# A nanobody at the strand edge of a putative bacterial endonuclease

An isoleucine in a β-strand sat at the centre of this site, offering a binder both a branched hydrophobic side chain and a backbone free to form hydrogen bonds. Helices lay on either side. The target was a putative bacterial endonuclease, possibly a single domain of it, and the binder was a 126-residue nanobody.

Target: MFTVYVLHCPSYNKIYIGFTSDLESRLKSHNIFASKGWTIKFRPWVLIYTEEYTSKAEAMKREKNFKGAKGRAEIWNMIKLRKDN

Starting nanobody: QVQLVESGGGLVQAGGSLRLSCAASGRTSSLKTIGWFRQAQGKEREFVATILLISGDTYYTNSVKGRFTISRDDATNTVYLQMNSLKPEDTAIYYCAASRRFSLLLYQRARGYDYWGQGTQVTVSS

Predicted complex (target, then binder):
Amino acid sequence: MFTVYVLHCPSYNKIYIGFTSDLESRLKSHNIFASKGWTIKFRPWVLIYTEEYTSKAEAMKREKNFKGAKGRAEIWNMIKLRKDN
Amino acid sequence: QVQLVESGGGLVQAGGSLRLSCAASGRTSSLKTIGWFRQAQGKEREFVATILLISGDTYYTNSVKGRFTISRDDATNTVYLQMNSLKPEDTAIYYCAASRRFSLLLYQRARGYDYWGQGTQVTVSS
């Protein structure tokens, strides 16, 4: 089982798109345990979206599509609508 | 398959409190959220609160914020809704709901939830 996920950093208004076979471990890495990488600069990260896949290949394909301009626009609209309620 | 069983409903006077419980069983490891909806007579089912299980983050509809608290007990797969300062407008059937996904667009929508309990009646008298 593979999860495509989206994180939002409210303090810096950044998003991060990834996929993983272990969402709990990956979230702890982003927010707590990792000592390098881009995401440590913008802690804390809030999980705002998940999609589940049985295929690694489909999860990777979805992640790539999500990182495109259309996918990122969908994510920002999601964040805007949450604030409006 | 996941089963959700609500308990804790009843009759209470305005200003009183109730605590609802939702016990989840079955394939619960696939769940991302457990939350509560309510349906007053003659109205559509509406979102009340939900908790994102992996992070503990909580979400509430505006009309219950500050009065209701959602929480979980991971050891028993039970989610609670503590309802304080109850008003007659809170009278409804309260449904536990669970989802295998989380989305800022769907967590307030009934269609965003895969599993539903049978409901428990909460009646708040004036």

Every structure and outcome here came from computation, not experiment. Residues are numbered sequentially along each chain, without an antibody numbering scheme.

At the start, the binder's CDR3 paired with the target strand, F102 forming backbone hydrogen bonds with T50, and L104 with I48. In CDR2, L52 rested on the target's L47, and in CDR1, K32 formed a salt bridge with the target's E52. Each variant was made from the running best and compared with it.

## CDR2 between helix and strand

The first variant combined I54L and S103N, and its predicted binding showed a large loss. The binder's I54 had lain against the target's helical L23, E24 and L27, and S103 in CDR3 against Y49. The variant could not be placed reliably, so neither the reshaped side chain nor the new amide could be blamed alone.

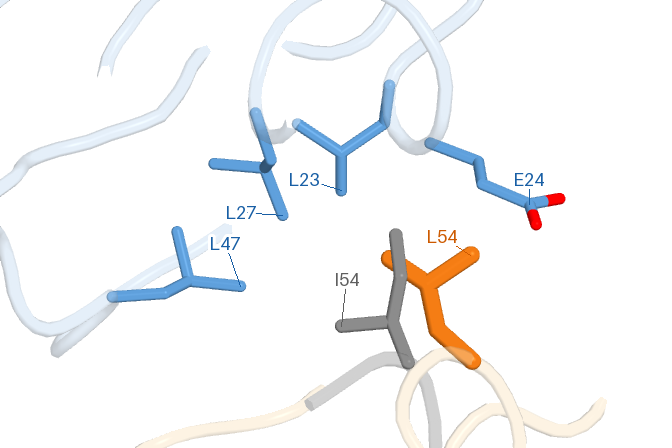
I54L beside the target's L23, E24, L27 and L47, with the old side chain gray, the new one orange and target residues blue. Dashes in these pictures mark polar contacts in a single prediction; some don't hold up in repeat predictions, and the text doesn't count them.

For Y59E, modelled binding deteriorated sharply. The binder's Y59 had only grazed the target's V46 and L47, and the glutamate variant had no dependable pose. A charge may have suited that hydrophobic patch poorly, or the ring may have supported CDR2 itself.

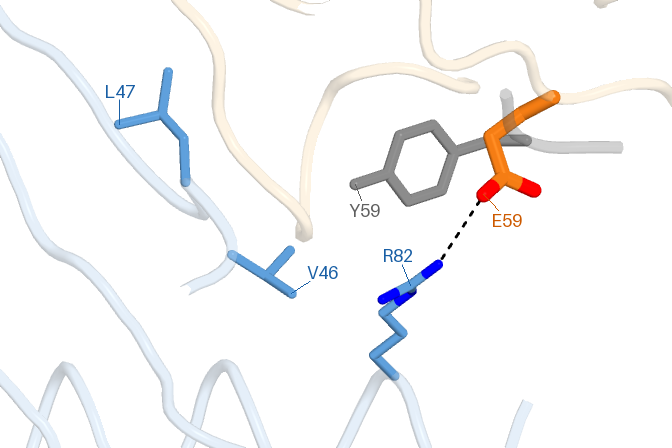
Y59E near the target's V46, L47 and R82.

When I54A and D57Q were applied together, predicted binding went up greatly. The smaller A54 still met the target's L23 and E24 but no longer reached L27. Where D57 had merely brushed V46, the longer, neutral Q57 lay against V46 and L47 and hydrogen-bonded to the L47 backbone. Elsewhere, the binder's Y107 gained packing and a hydrogen bond with the target's R82. The amide plausibly suited this strand better than a carboxylate, although neither edit was isolated. Both entered the running best.

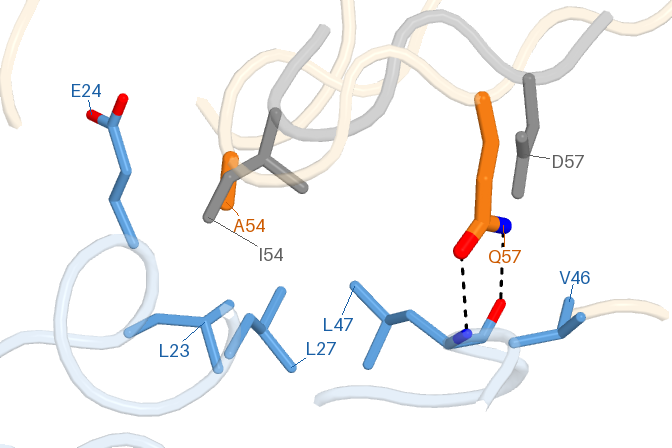
I54A and D57Q with the target's L23, E24, L27, V46 and L47.

## CDR3 and CDR1 along the strand

Once F102M was introduced, the nanobody became a much weaker binder in the model. F102 had rested on the target's I48 while its backbone paired with T50. Methionine kept the hydrophobic character but yielded no trustworthy complex, suggesting that the flat, rigid ring mattered.

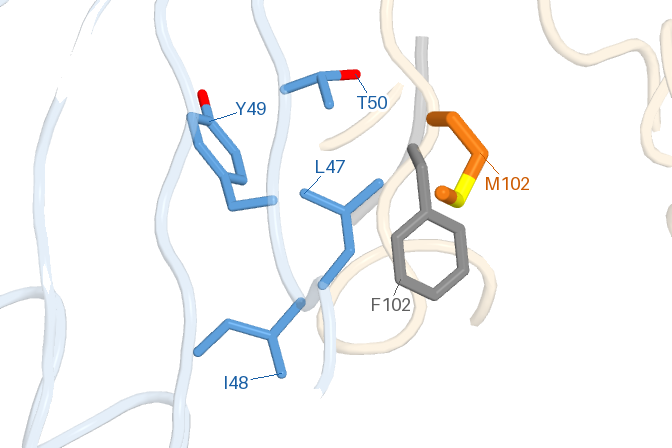
F102M beside the target's L47, I48, Y49 and T50.

With R101K and F102R in the binder, computed affinity fell steeply, and the pose became uncertain. R101 had made only glancing contact with the target's T50, and lysine preserved its charge. Arginine at 102 replaced the ring beside I48 with a charged group, which seemed the likelier cause, though the edits came together.

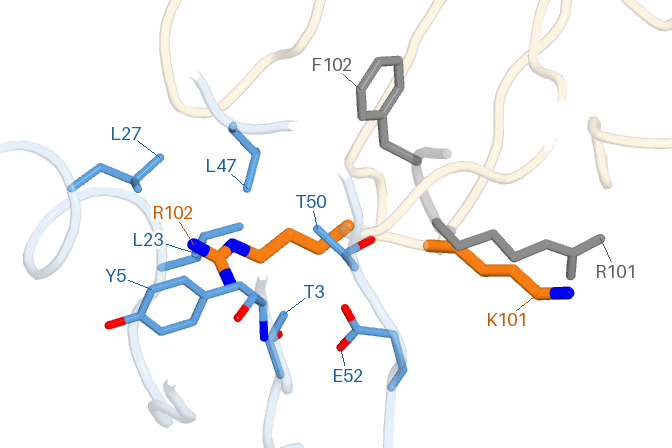
R101K and F102R laid onto the earlier design's pose, near the target's L23, L47, T50 and E52.

The predicted effect of K32Q with S103F was strongly unfavorable. The binder's K32 had touched the target's L23 and paired with E52, a salt bridge that neutral glutamine could not make. Phenylalanine also added bulk where S103 had met Y49. No reliable pose emerged to distinguish these explanations.

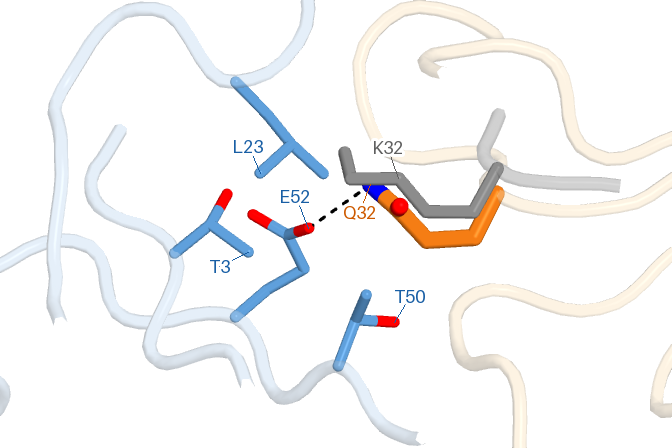
K32Q among the target's T3, L23, T50 and E52.

S103H alone gave a gain in predicted binding. Histidine kept the serine's contact with the target's Y49 and also reached M78, while the binder's L105 gained contact with R82. A compact, polar ring apparently bridged strand and helix well. The edit joined the running best, and it showed that the position could accept some added bulk.

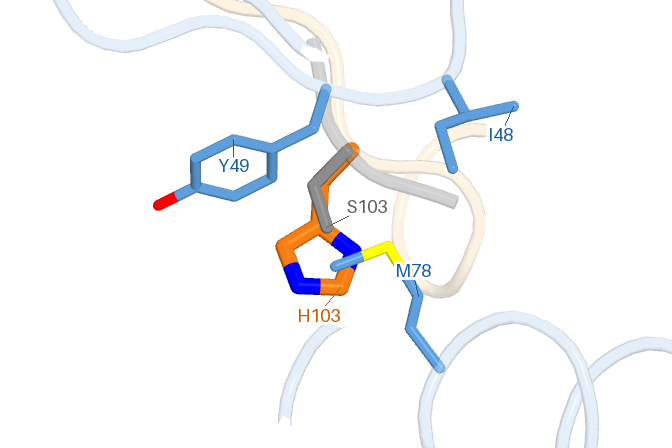
S103H with the target's I48, Y49 and M78.

For F102W with L104Y, modelled binding deteriorated greatly, although both residues kept their backbone pairing. W102 still covered the target's L47 and I48 and added a hydrogen bond to the L47 backbone. Y104 retained I48 and R82, gaining a backbone hydrogen bond to the latter, but lost the leucine's contact with M78. Either larger ring may have fitted poorly, and the extra hydrogen bonds did not compensate.

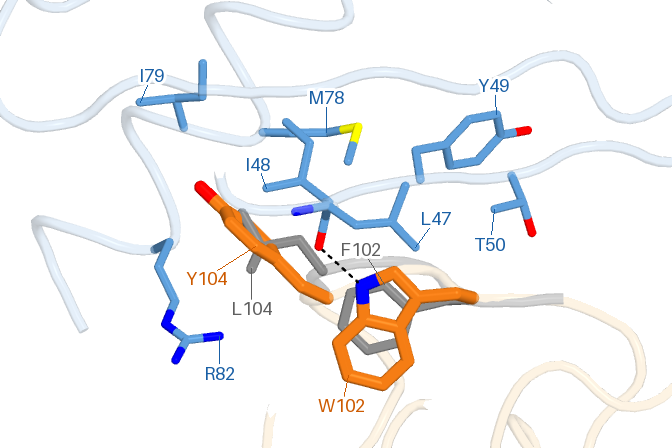
F102W and L104Y near the target's L47, I48, T50, M78 and R82.

## The hydrophobic face of the strand

When Y59W was applied, predicted binding went down. Tryptophan skimmed the target's V46 and L47 as tyrosine had, but lost a faint contact with R82. The binder's Y107 also lost its packing and hydrogen bond with that arginine. The larger ring may have disturbed its neighbours while adding no useful contact.

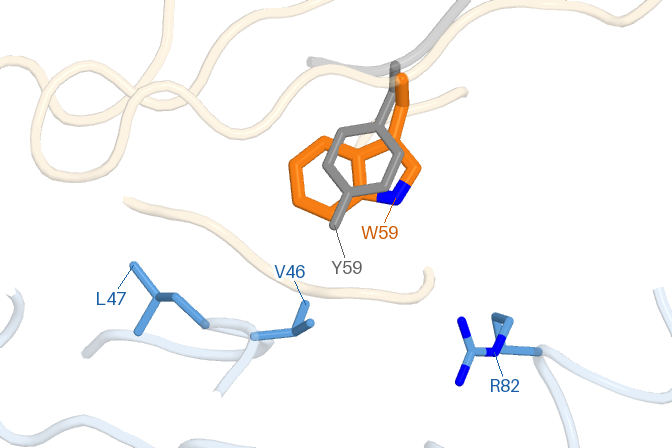
Y59W near the target's V46, L47 and R82.

F102H made the nanobody a far weaker predicted binder, with no settled position on the target. Histidine was flat and aromatic, but smaller and more polar than the phenylalanine that had covered the target's L47 and I48. Together with the methionine result, this suggested a need for both ring shape and hydrophobicity.

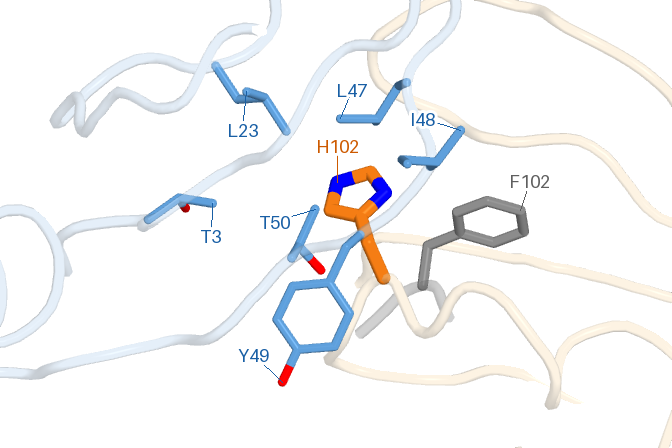
F102H laid onto the earlier design's pose, near the target's L47, I48, Y49 and T50.

With Y59L and L104D, computed affinity dropped a long way, and no convincing complex formed. Leucine removed the ring that had lightly touched the target's V46, L47 and R82. Aspartate put a charge where L104 had nestled among I48, M78 and R82. Burying a carboxylate there was probably costly even near an arginine, but its share of the loss was unknown.

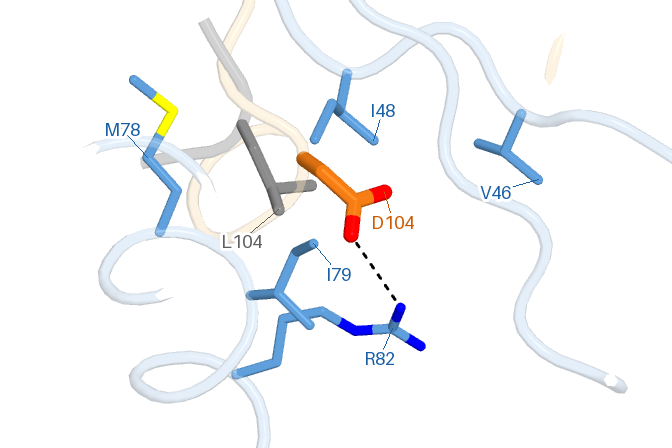
L104D among the target's V46, I48, M78, I79 and R82.

The modelled effect of S55L was unfavorable. The binder's S55 had scarcely reached the target's L27, whereas leucine packed against it. That seemingly suitable hydrophobic contact did not explain the loss.

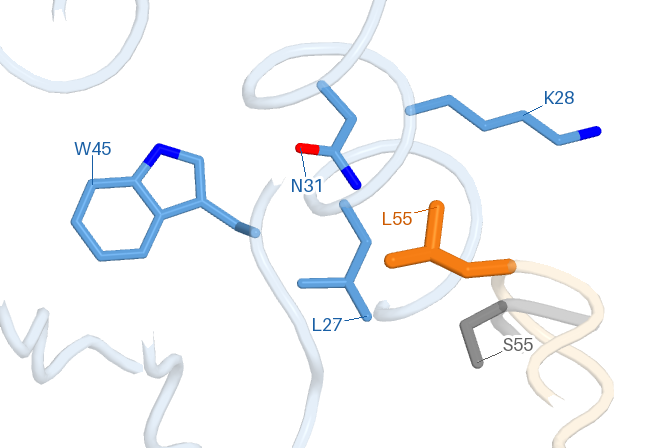
S55L near the target's L27, K28, N31 and W45.

The variant carrying F102S and Q108M showed a large loss in predicted binding and could not be docked with confidence. Serine removed the ring over the target's L47 and I48, while methionine replaced a glutamine that only brushed R82. The other edits at 102 pointed to the missing ring, without clearing Q108M.

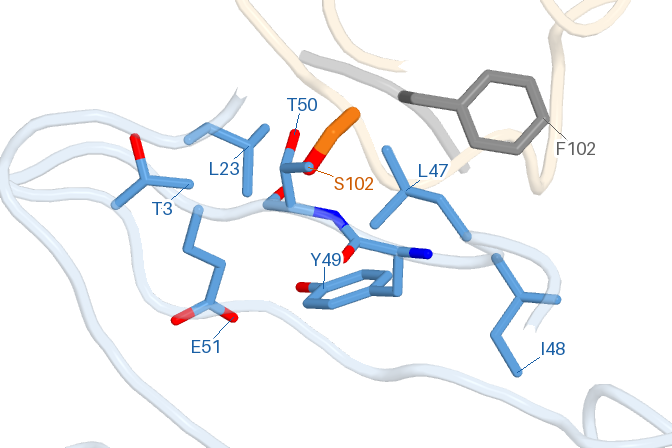
F102S laid onto the earlier design's pose, near the target's L47, I48, Y49 and T50.

For Q57I, computed binding deteriorated severely, leaving the pose in doubt. Isoleucine might have matched the target's hydrophobic V46 and L47, but its side chain could not replace the glutamine's hydrogen bond to the L47 backbone. This supported a role for the amide, although the branched shape could also have interfered.

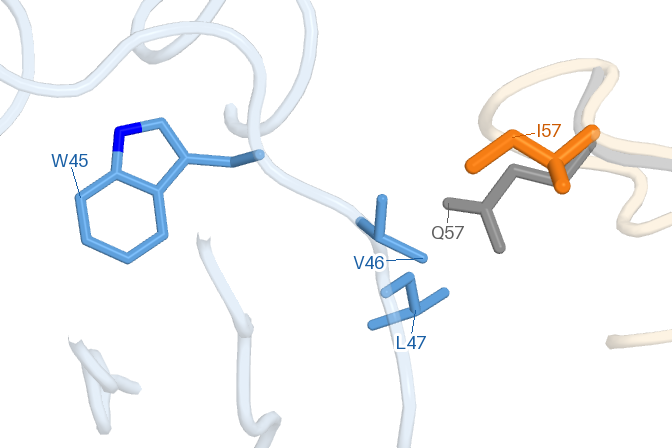
Q57I laid onto the earlier design's pose, beside the target's W45, V46 and L47.

## The target's C-terminal helix and tail

When Q108Y was applied, predicted binding went up. The binder's glutamine had hardly met the target's R82, whereas tyrosine packed against K83, perhaps laying its ring along the lysine's aliphatic stem. Y107 lost its packing and hydrogen bond with R82, so those contacts were evidently dispensable here. Q108Y was carried into the running best.

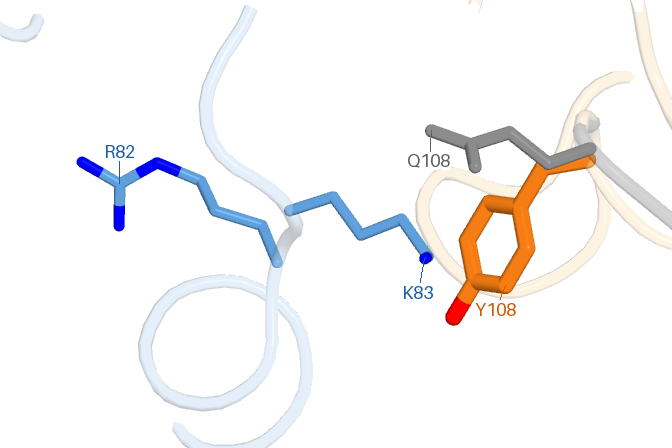
Q108Y with the target's R82 and K83.

Once Y107E was introduced, the nanobody became a much weaker predicted binder and lacked a credible pose. Y107 had by then only grazed the target's K83, and a glutamate might have been expected to attract that lysine. So faint a contact did not explain the loss; the ring may have helped shape CDR3.

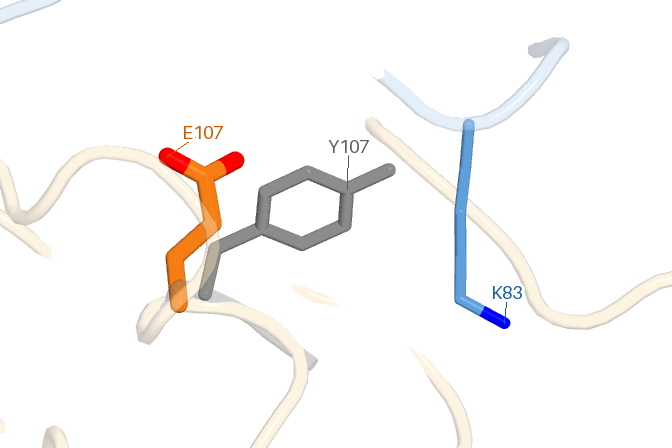
Y107E laid onto the earlier design's pose, near the target's K83.

With L104V in the binder, computed affinity roughly held. Valine kept the leucine's backbone hydrogen bond with the target's I48 and its packing against I48, M78 and R82. A shorter aliphatic side chain apparently sufficed, but the running best retained leucine.

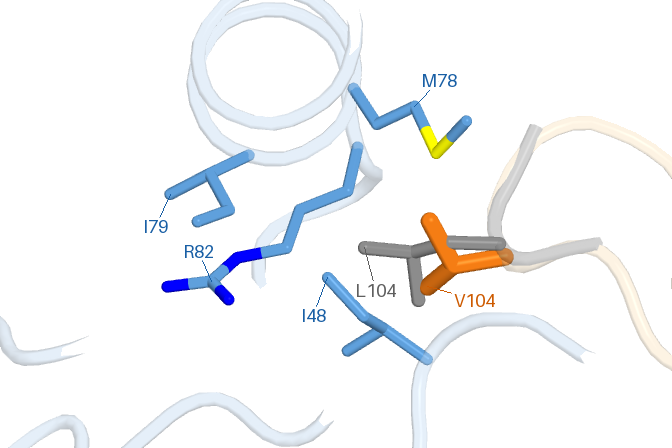
L104V among the target's I48, M78, I79 and R82.

The predicted effect of T58H was essentially null. The binder's T58 had made a backbone hydrogen bond with the target's terminal N85, while histidine had no consistent contact. That bond at the chain end probably contributed little, and the edit was not kept.

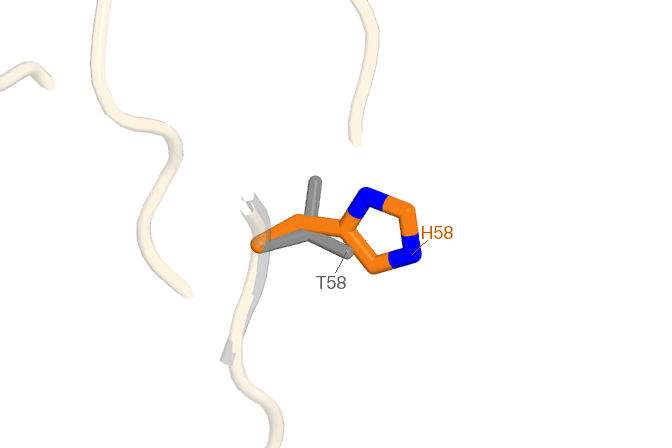
T58H, with no target residue close enough to be drawn.

## The whole interface

The best design overall carried I54A, D57Q, S103H and Q108Y. It was predicted to bind far better than the starting nanobody, with a confidently modelled interface.

Final nanobody: QVQLVESGGGLVQAGGSLRLSCAASGRTSSLKTIGWFRQAQGKEREFVATILLASGQTYYTNSVKGRFTISRDDATNTVYLQMNSLKPEDTAIYYCAASRRFHLLLYYRARGYDYWGQGTQVTVSS

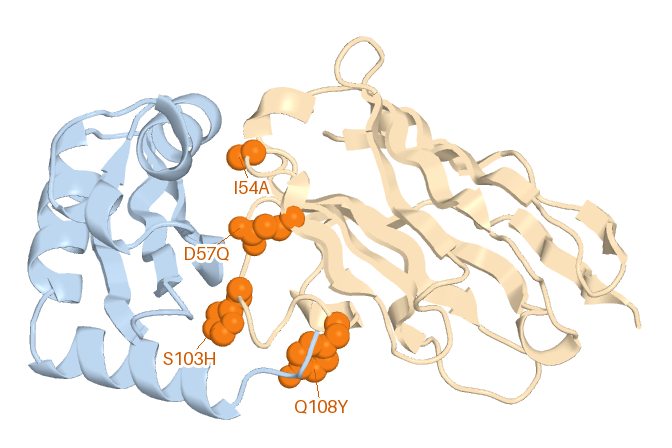
The final complex, with the target pale blue, the binder pale orange and the side chains that differ from the start shown as orange spheres.

The predictions favored a binder whose CDR3 paired with the target's backbone at I48 and T50. They favored phenylalanine at 102 over L47 and I48, histidine at 103 across Y49 and M78, and leucine or valine at 104 against I48, M78 and R82. Tyrosine at 108 extended the interface to K83. In CDR2, glutamine at 57 supplied both packing and a hydrogen bond to the strand, with alanine at 54 facing L23 and E24.

The binder's L52 on L47, L105 on M78 and L81, and K32 salt bridge with E52 persisted, although none was tested alone. One possible liability remained, as the framework's D74 lay close to the target's like-charged E24.

The predictions argued against replacing F102 or Q57, putting leucine at 55, or giving up the tyrosines at 59 and 107, however light their contacts looked. Aspartate and tyrosine at 104 were also suspect, though each appeared only alongside another edit. Added contacts did not by themselves improve predicted binding, which appeared to depend on side chains of the right shape and polarity around the paired strand.